Side-chain swaps in a minibinder against the DNA-binding protein G5P

The surface that this minibinder covered on G5P, a DNA-binding protein from Inoviridae sp., consisted mostly of β-strands and the loops between them. It offered aromatic and aliphatic side chains, backbone groups free to form hydrogen bonds, and charges of both signs.

The target sequence was: MRIGKMTKLKITLTGDSARTLQSKRTGKDFQILDVYVHASAPYPEKIAIFEDPRLPRGVYDVPVRFEIQNSRLEVRFDFKNAVVVESK

The 93-residue starting binder was: SNHLGTPDSFINDFKELKRDLIKSPDFNQEVLNILTEGIDILYDYKAGAYNNRIVLRGLRRLLRLLKRIRAAKPTDITDEAIDVVETLIEALS

Co-folded model of the target and the binder:
Amino acid sequence: MRIGKMTKLKITLTGDSARTLQSKRTGKDFQILDVYVHASAPYPEKIAIFEDPRLPRGVYDVPVRFEIQNSRLEVRFDFKNAVVVESK
Amino acid sequence: SNHLGTPDSFINDFKELKRDLIKSPDFNQEVLNILTEGIDILYDYKAGAYNNRIVLRGLRRLLRLLKRIRAAKPTDITDEAIDVVETLIEALS
């Protein structure tokens, strides 16, 4: 199920660039960005993503993809199709 | 991009350490359970079940357990497990 549901989540981006972290075990580099997801809680919840969407600060409606891999549910944010939510 | 690390890289690290541990003369059931819990935490995170705060709480508990085990009996696998968990905590903090 690559693209099944057109569910969107409201996500706040701070405008910061992703930070780089290197694994001590493997030497692999990771790009990490904190995003703030407005889901079930009455406040946004911080989630790390392992990419840099290179989007300016703002609130976005971000499509969510639900995928099954190795018999497990995975949630992916589709920032390429994010739409700016107009605020004041 | 595909050349950068992902959450799956950490899951694979835990899986590799589990395989190494099972074959090791330094086998430790507590370490095996900790590695399994790490995998489960990360799969739940990928499934959207946890925010960073909940994942960090679980990872910090695993780190404390690993450090106690290392203090009692140092092994290379325990040191590597600590490195993976510390990298994850830094990534999600």

All structures and outcomes described here were computed predictions, and none was verified by measurement.

In the starting complex, the binder's first helix laid F10 against target F30 and F50, while its second reached target I47, A48 and the strand from R72 to V75. The third helix met target K46 to A48 through N52, and the fourth ran past target R19, L21, K24, R25 and I32. Each mutant carried one swap in the binder and was compared with the parent, meaning the best design up to that point.

The E90Q mutant was predicted to bind about as well as the parent. In helix 4, glutamate and glutamine both rested against target L21, a contact that presumably needed no charge. Binder N51 and N52 gave up some contacts at no evident net cost, and the parent was retained.

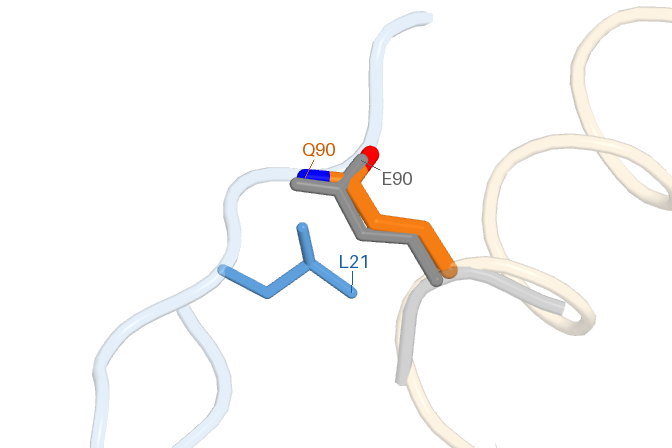
E90Q beside target L21, with the old side chain in gray, the new one in orange and the target in blue. Dashes in these pictures mark polar contacts in a single prediction; the text goes by what most predictions agree on, which may be fewer bonds.

Modelling placed G5M above the parent. Glycine, in the loop before helix 1, had only grazed target F50. Methionine lay against target S23, K28 and F30, and its backbone formed a hydrogen bond with that of target D29, which the neighbouring binder residue L4 now touched as well. Other contacts came and went, but the flexible, nonpolar side chain appeared to fasten the loop along a target strand. G5M was carried forward.

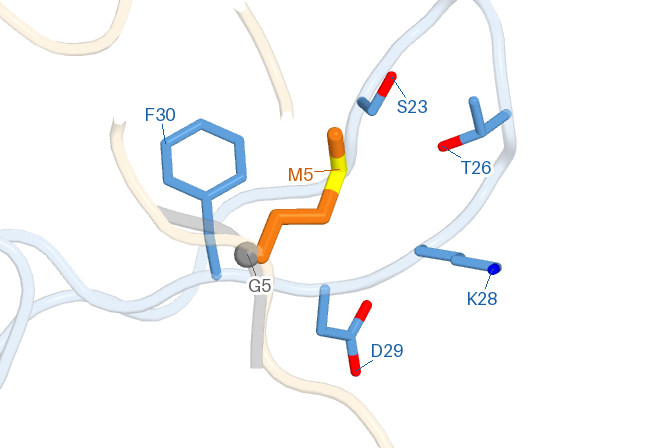
G5M with target S23, T26, K28, D29 and F30.

Once L4G was made, the binder was expected to grip the target far more loosely than the parent did. Leucine had covered target D29 and Q31, whereas glycine merely brushed target F30. Binder M5 also lost target S23 and K28, along with its backbone hydrogen bond to D29. The two loop residues therefore seemed to work together, with leucine holding methionine in place.

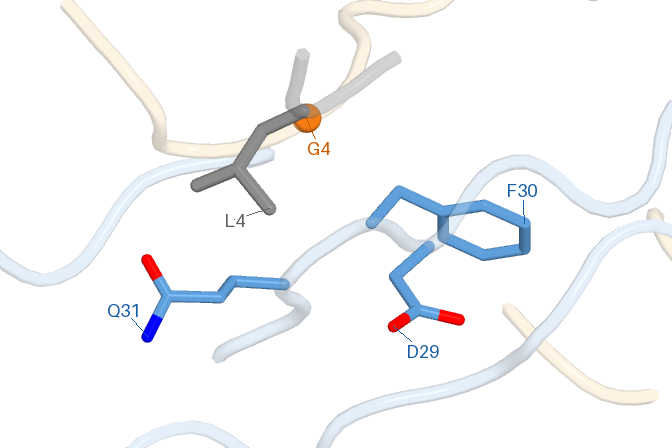
L4G with target D29, F30 and Q31.

Mutant L92K, assessed against the target, showed a large loss in predicted affinity. Leucine, near the end of helix 4, had scarcely reached target A48, and lysine made only glancing contact with A48 and F50. A charge without a partner was probably costly beside these nonpolar groups. Helix 2 gained contacts with target N70 and R72 and lost one with L73.

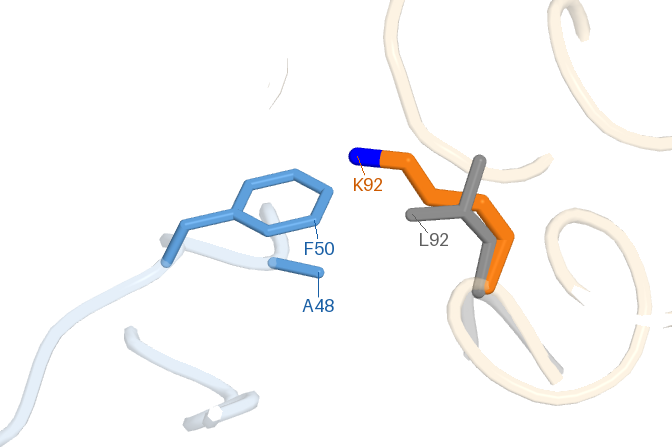
L92K with target A48 and F50.

The modelled complex suggested that E80D left binding essentially unchanged. Glutamate in helix 4 had formed a salt bridge with target R25; the shorter aspartate still touched the arginine but no longer bridged to it. That particular salt bridge thus appeared dispensable. The parent kept E80.

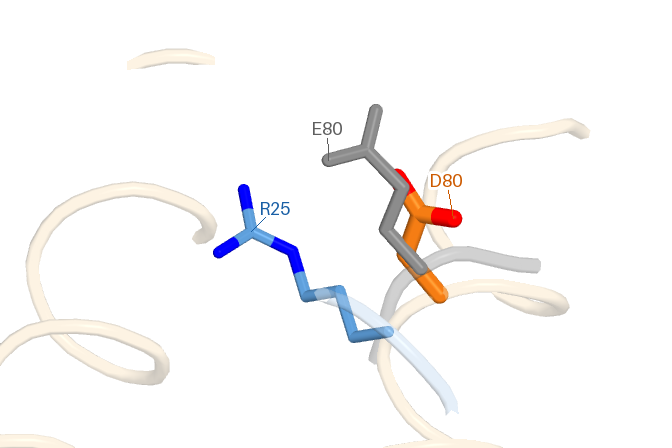
E80D with target R25.

When binding was computed for F10Y, the mutant bound far less strongly than the parent. Phenylalanine in helix 1 had nestled against target F30 and F50, but with tyrosine the binder could not be placed reliably on the target. The added hydroxyl may have found neither room nor a hydrogen-bonding partner among the rings.

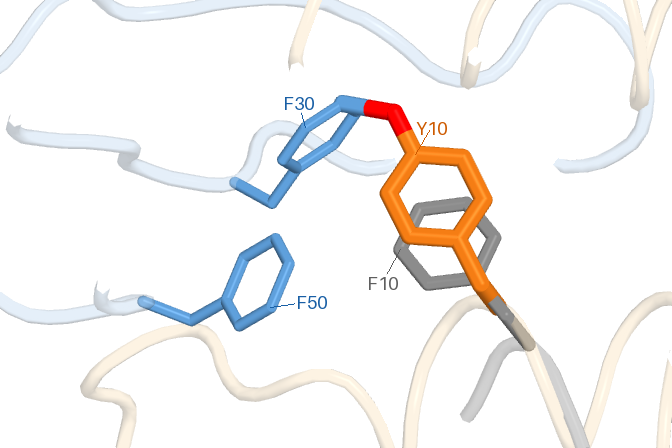
F10Y with target F30 and F50.

The E80W mutant was predicted to bind much less avidly than the parent. Where glutamate had paired with target R25, tryptophan yielded no trustworthy arrangement of the complex. Since aspartate had been tolerated without the salt bridge, the likelier causes were the bulk of the indole ring or the removal of negative charge near the arginine.

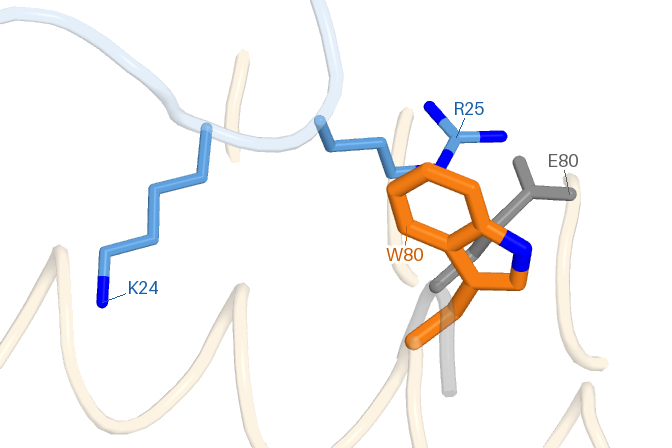
E80W with target K24 and R25.

The calculation put D13N far below the parent. Aspartate in helix 1 had both leaned on target R25 and formed a salt bridge with it, and the mutant had no well-defined binding position. Asparagine is nearly the same size but neutral, which pointed to charge as the important property here.

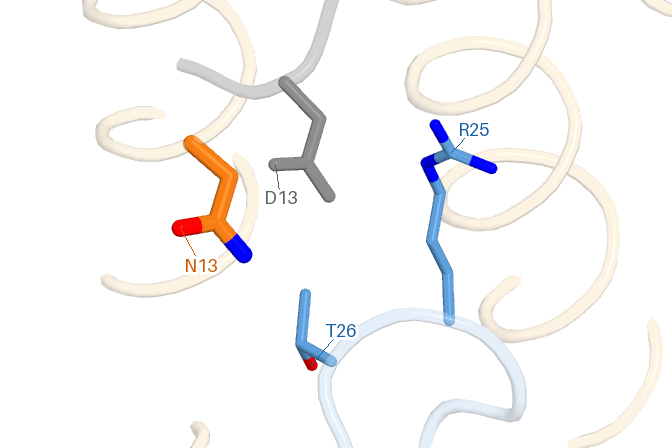
D13N with target R25 and T26.

With D83I in place, the binder was expected to hold the target much more weakly than the parent did. Aspartate in helix 4 had touched target K24 and R25, but isoleucine reached only K24. Binder V84, E86 and L4 also parted from target R25, K24 and D29, respectively. The β-branched side chain may have disturbed how the helix sat against this target loop.

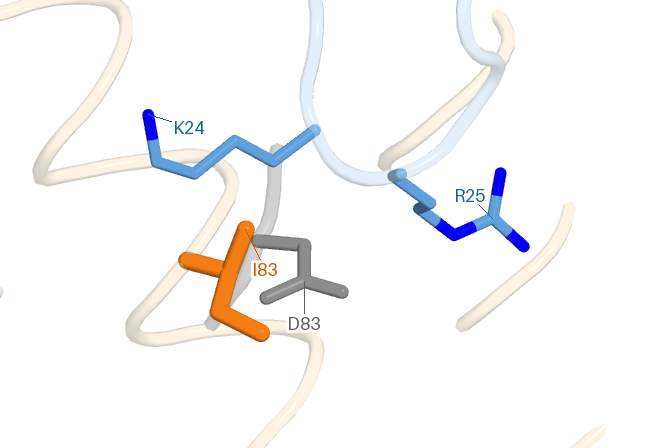
D83I with target K24 and R25.

For mutant T87M, the prediction was a large drop in affinity. Threonine, one turn further along helix 4, had fitted against target S23 and F30 while hydrogen-bonding to the backbone of target K24. Methionine touched target Q22, S23 and F30 but lacked that bond, and binder D83 lost target K24 and R25 while L4 lost target D29. A small side chain with a hydroxyl seemed better suited to this spot.

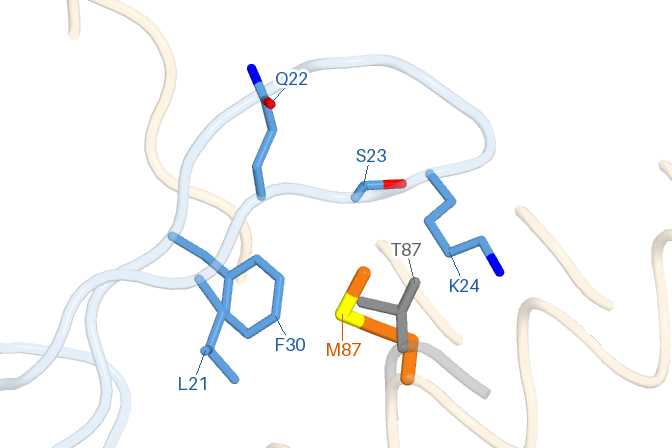
T87M with target L21, Q22, S23, K24 and F30.

The model indicated that D83W made little difference to binding. Like aspartate, and unlike isoleucine, tryptophan touched both target K24 and R25. Maintaining contact with the pair apparently mattered more at this position than charge or small size. The swap was not adopted.

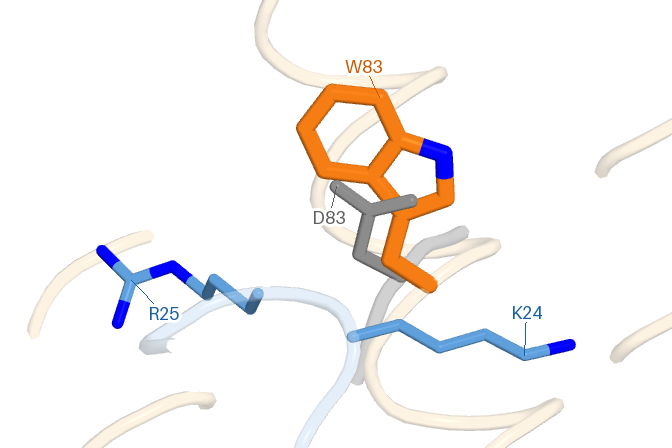
D83W with target K24 and R25.

When S9D was assessed, its predicted binding was stronger than the parent's. Neither serine nor aspartate at this helix 1 position made a lasting contact with the target, and the only other change was that binder A47 left target L73. The contacts did not explain the gain. S9D joined G5M in the parent.

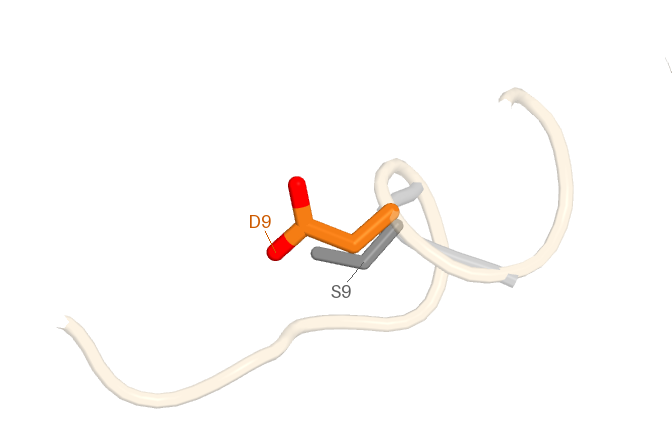
S9D, with no target residue near enough to be drawn.

The A91Q mutant was expected to bind far less avidly than the parent. Alanine in helix 4 had tucked against target F30 and I32, with its backbone hydrogen-bonded to target R19. No dependable complex emerged with glutamine, plausibly because a longer, polar side chain could not fit where a methyl group had sat.

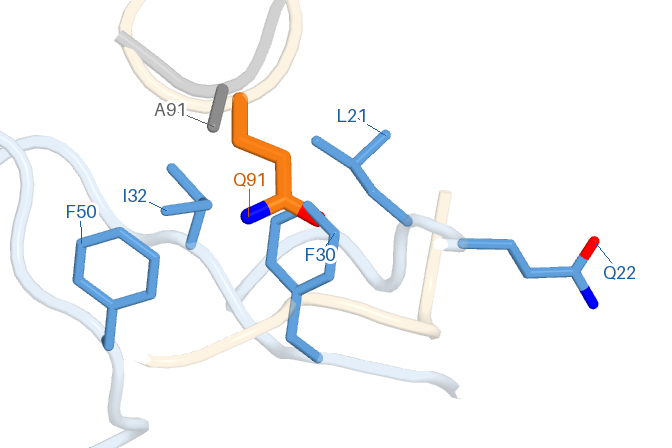
A91Q laid onto the parent's pose, with target L21, Q22, F30, I32 and F50.

Modelling ranked M5F below the parent. Phenylalanine preserved methionine's contacts with target K28 and F30, but not the one with S23 or the backbone hydrogen bond to D29. Binder L4 came away from target D29 and Q31, and binder Y45 from target F50, although A47 regained target L73. The rigid ring probably kept the loop from lying closely along the strand.

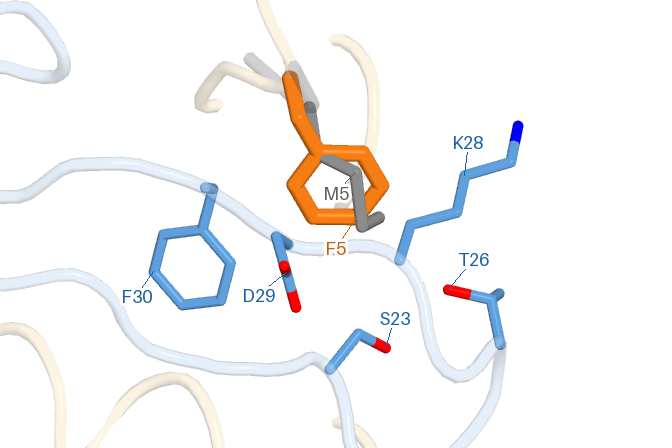
M5F with target S23, T26, K28, D29 and F30.

Once N52D was made, the binder's predicted grip was looser than the parent's. In helix 3, aspartate retained asparagine's contact with target I47 and its hydrogen bond to the backbone of target A48. However, it brought a negative charge close to target D34, making repulsion the likely cause.

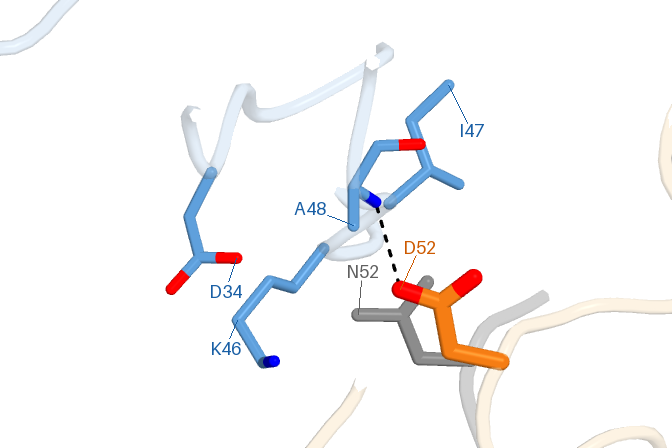
N52D with target D34, K46, I47 and A48.

Mutant L92F, assessed against the target, showed a gain in predicted affinity. Leucine had only skimmed target A48 and F50, whereas phenylalanine settled against both. Binder N52 also gained a hydrogen bond to target D34 and a contact with target K46. Taken with the lysine result, this suggested a nonpolar patch that a larger hydrophobic side chain could fill. L92F was kept.

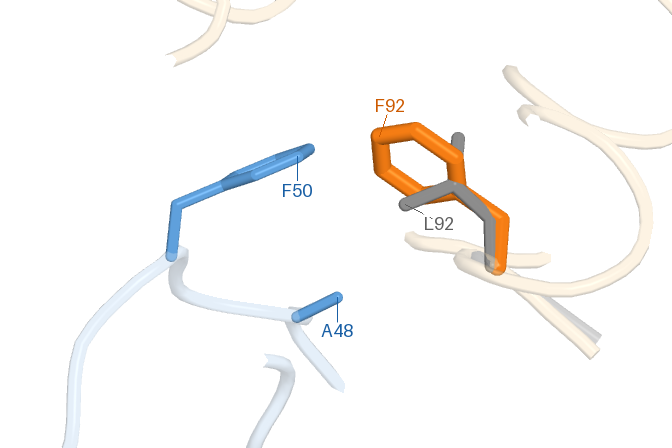
L92F with target A48 and F50.

The best design overall combined G5M, S9D and L92F. It was predicted to bind far better than the starting binder, and its interface was modelled with confidence.

Its sequence was: SNHLMTPDDFINDFKELKRDLIKSPDFNQEVLNILTEGIDILYDYKAGAYNNRIVLRGLRRLLRLLKRIRAAKPTDITDEAIDVVETLIEAFS

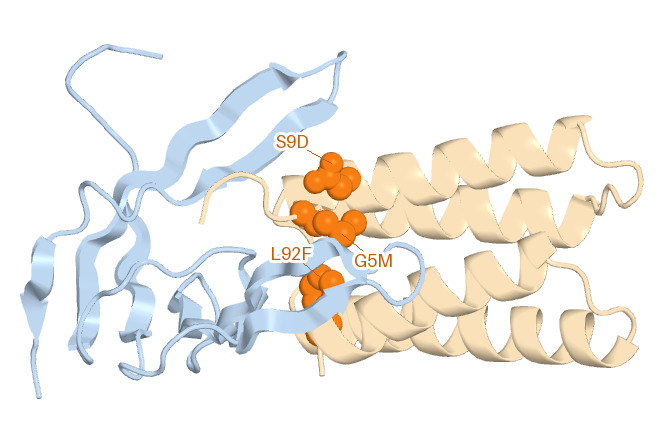
The whole final complex, with the target in pale blue, the binder in pale orange and the side chains changed by G5M, S9D and L92F as orange spheres.

The predictions favored a binder that surrounded target F30 and F50 with well-fitted nonpolar groups: phenylalanine at binder positions 10 and 92, a small alanine at 91, and a flexible methionine at 5 supported by leucine at 4. At the target's basic K24 and R25 loop, they favored an acid at binder position 13, either acid at 80, a hydrogen-bonding threonine at 87, and a residue at 83 able to touch both basic side chains. They also preferred neutral asparagine at 52, near target D34, and aspartate at 9, for reasons the contacts left open. The binder features they disfavored were glycine at 4, a rigid ring at 5, a hydroxyl at 10, loss of charge at 13, an acid at 52, isoleucine at 83, a positive charge at 92, and larger side chains at 80, 87 and 91.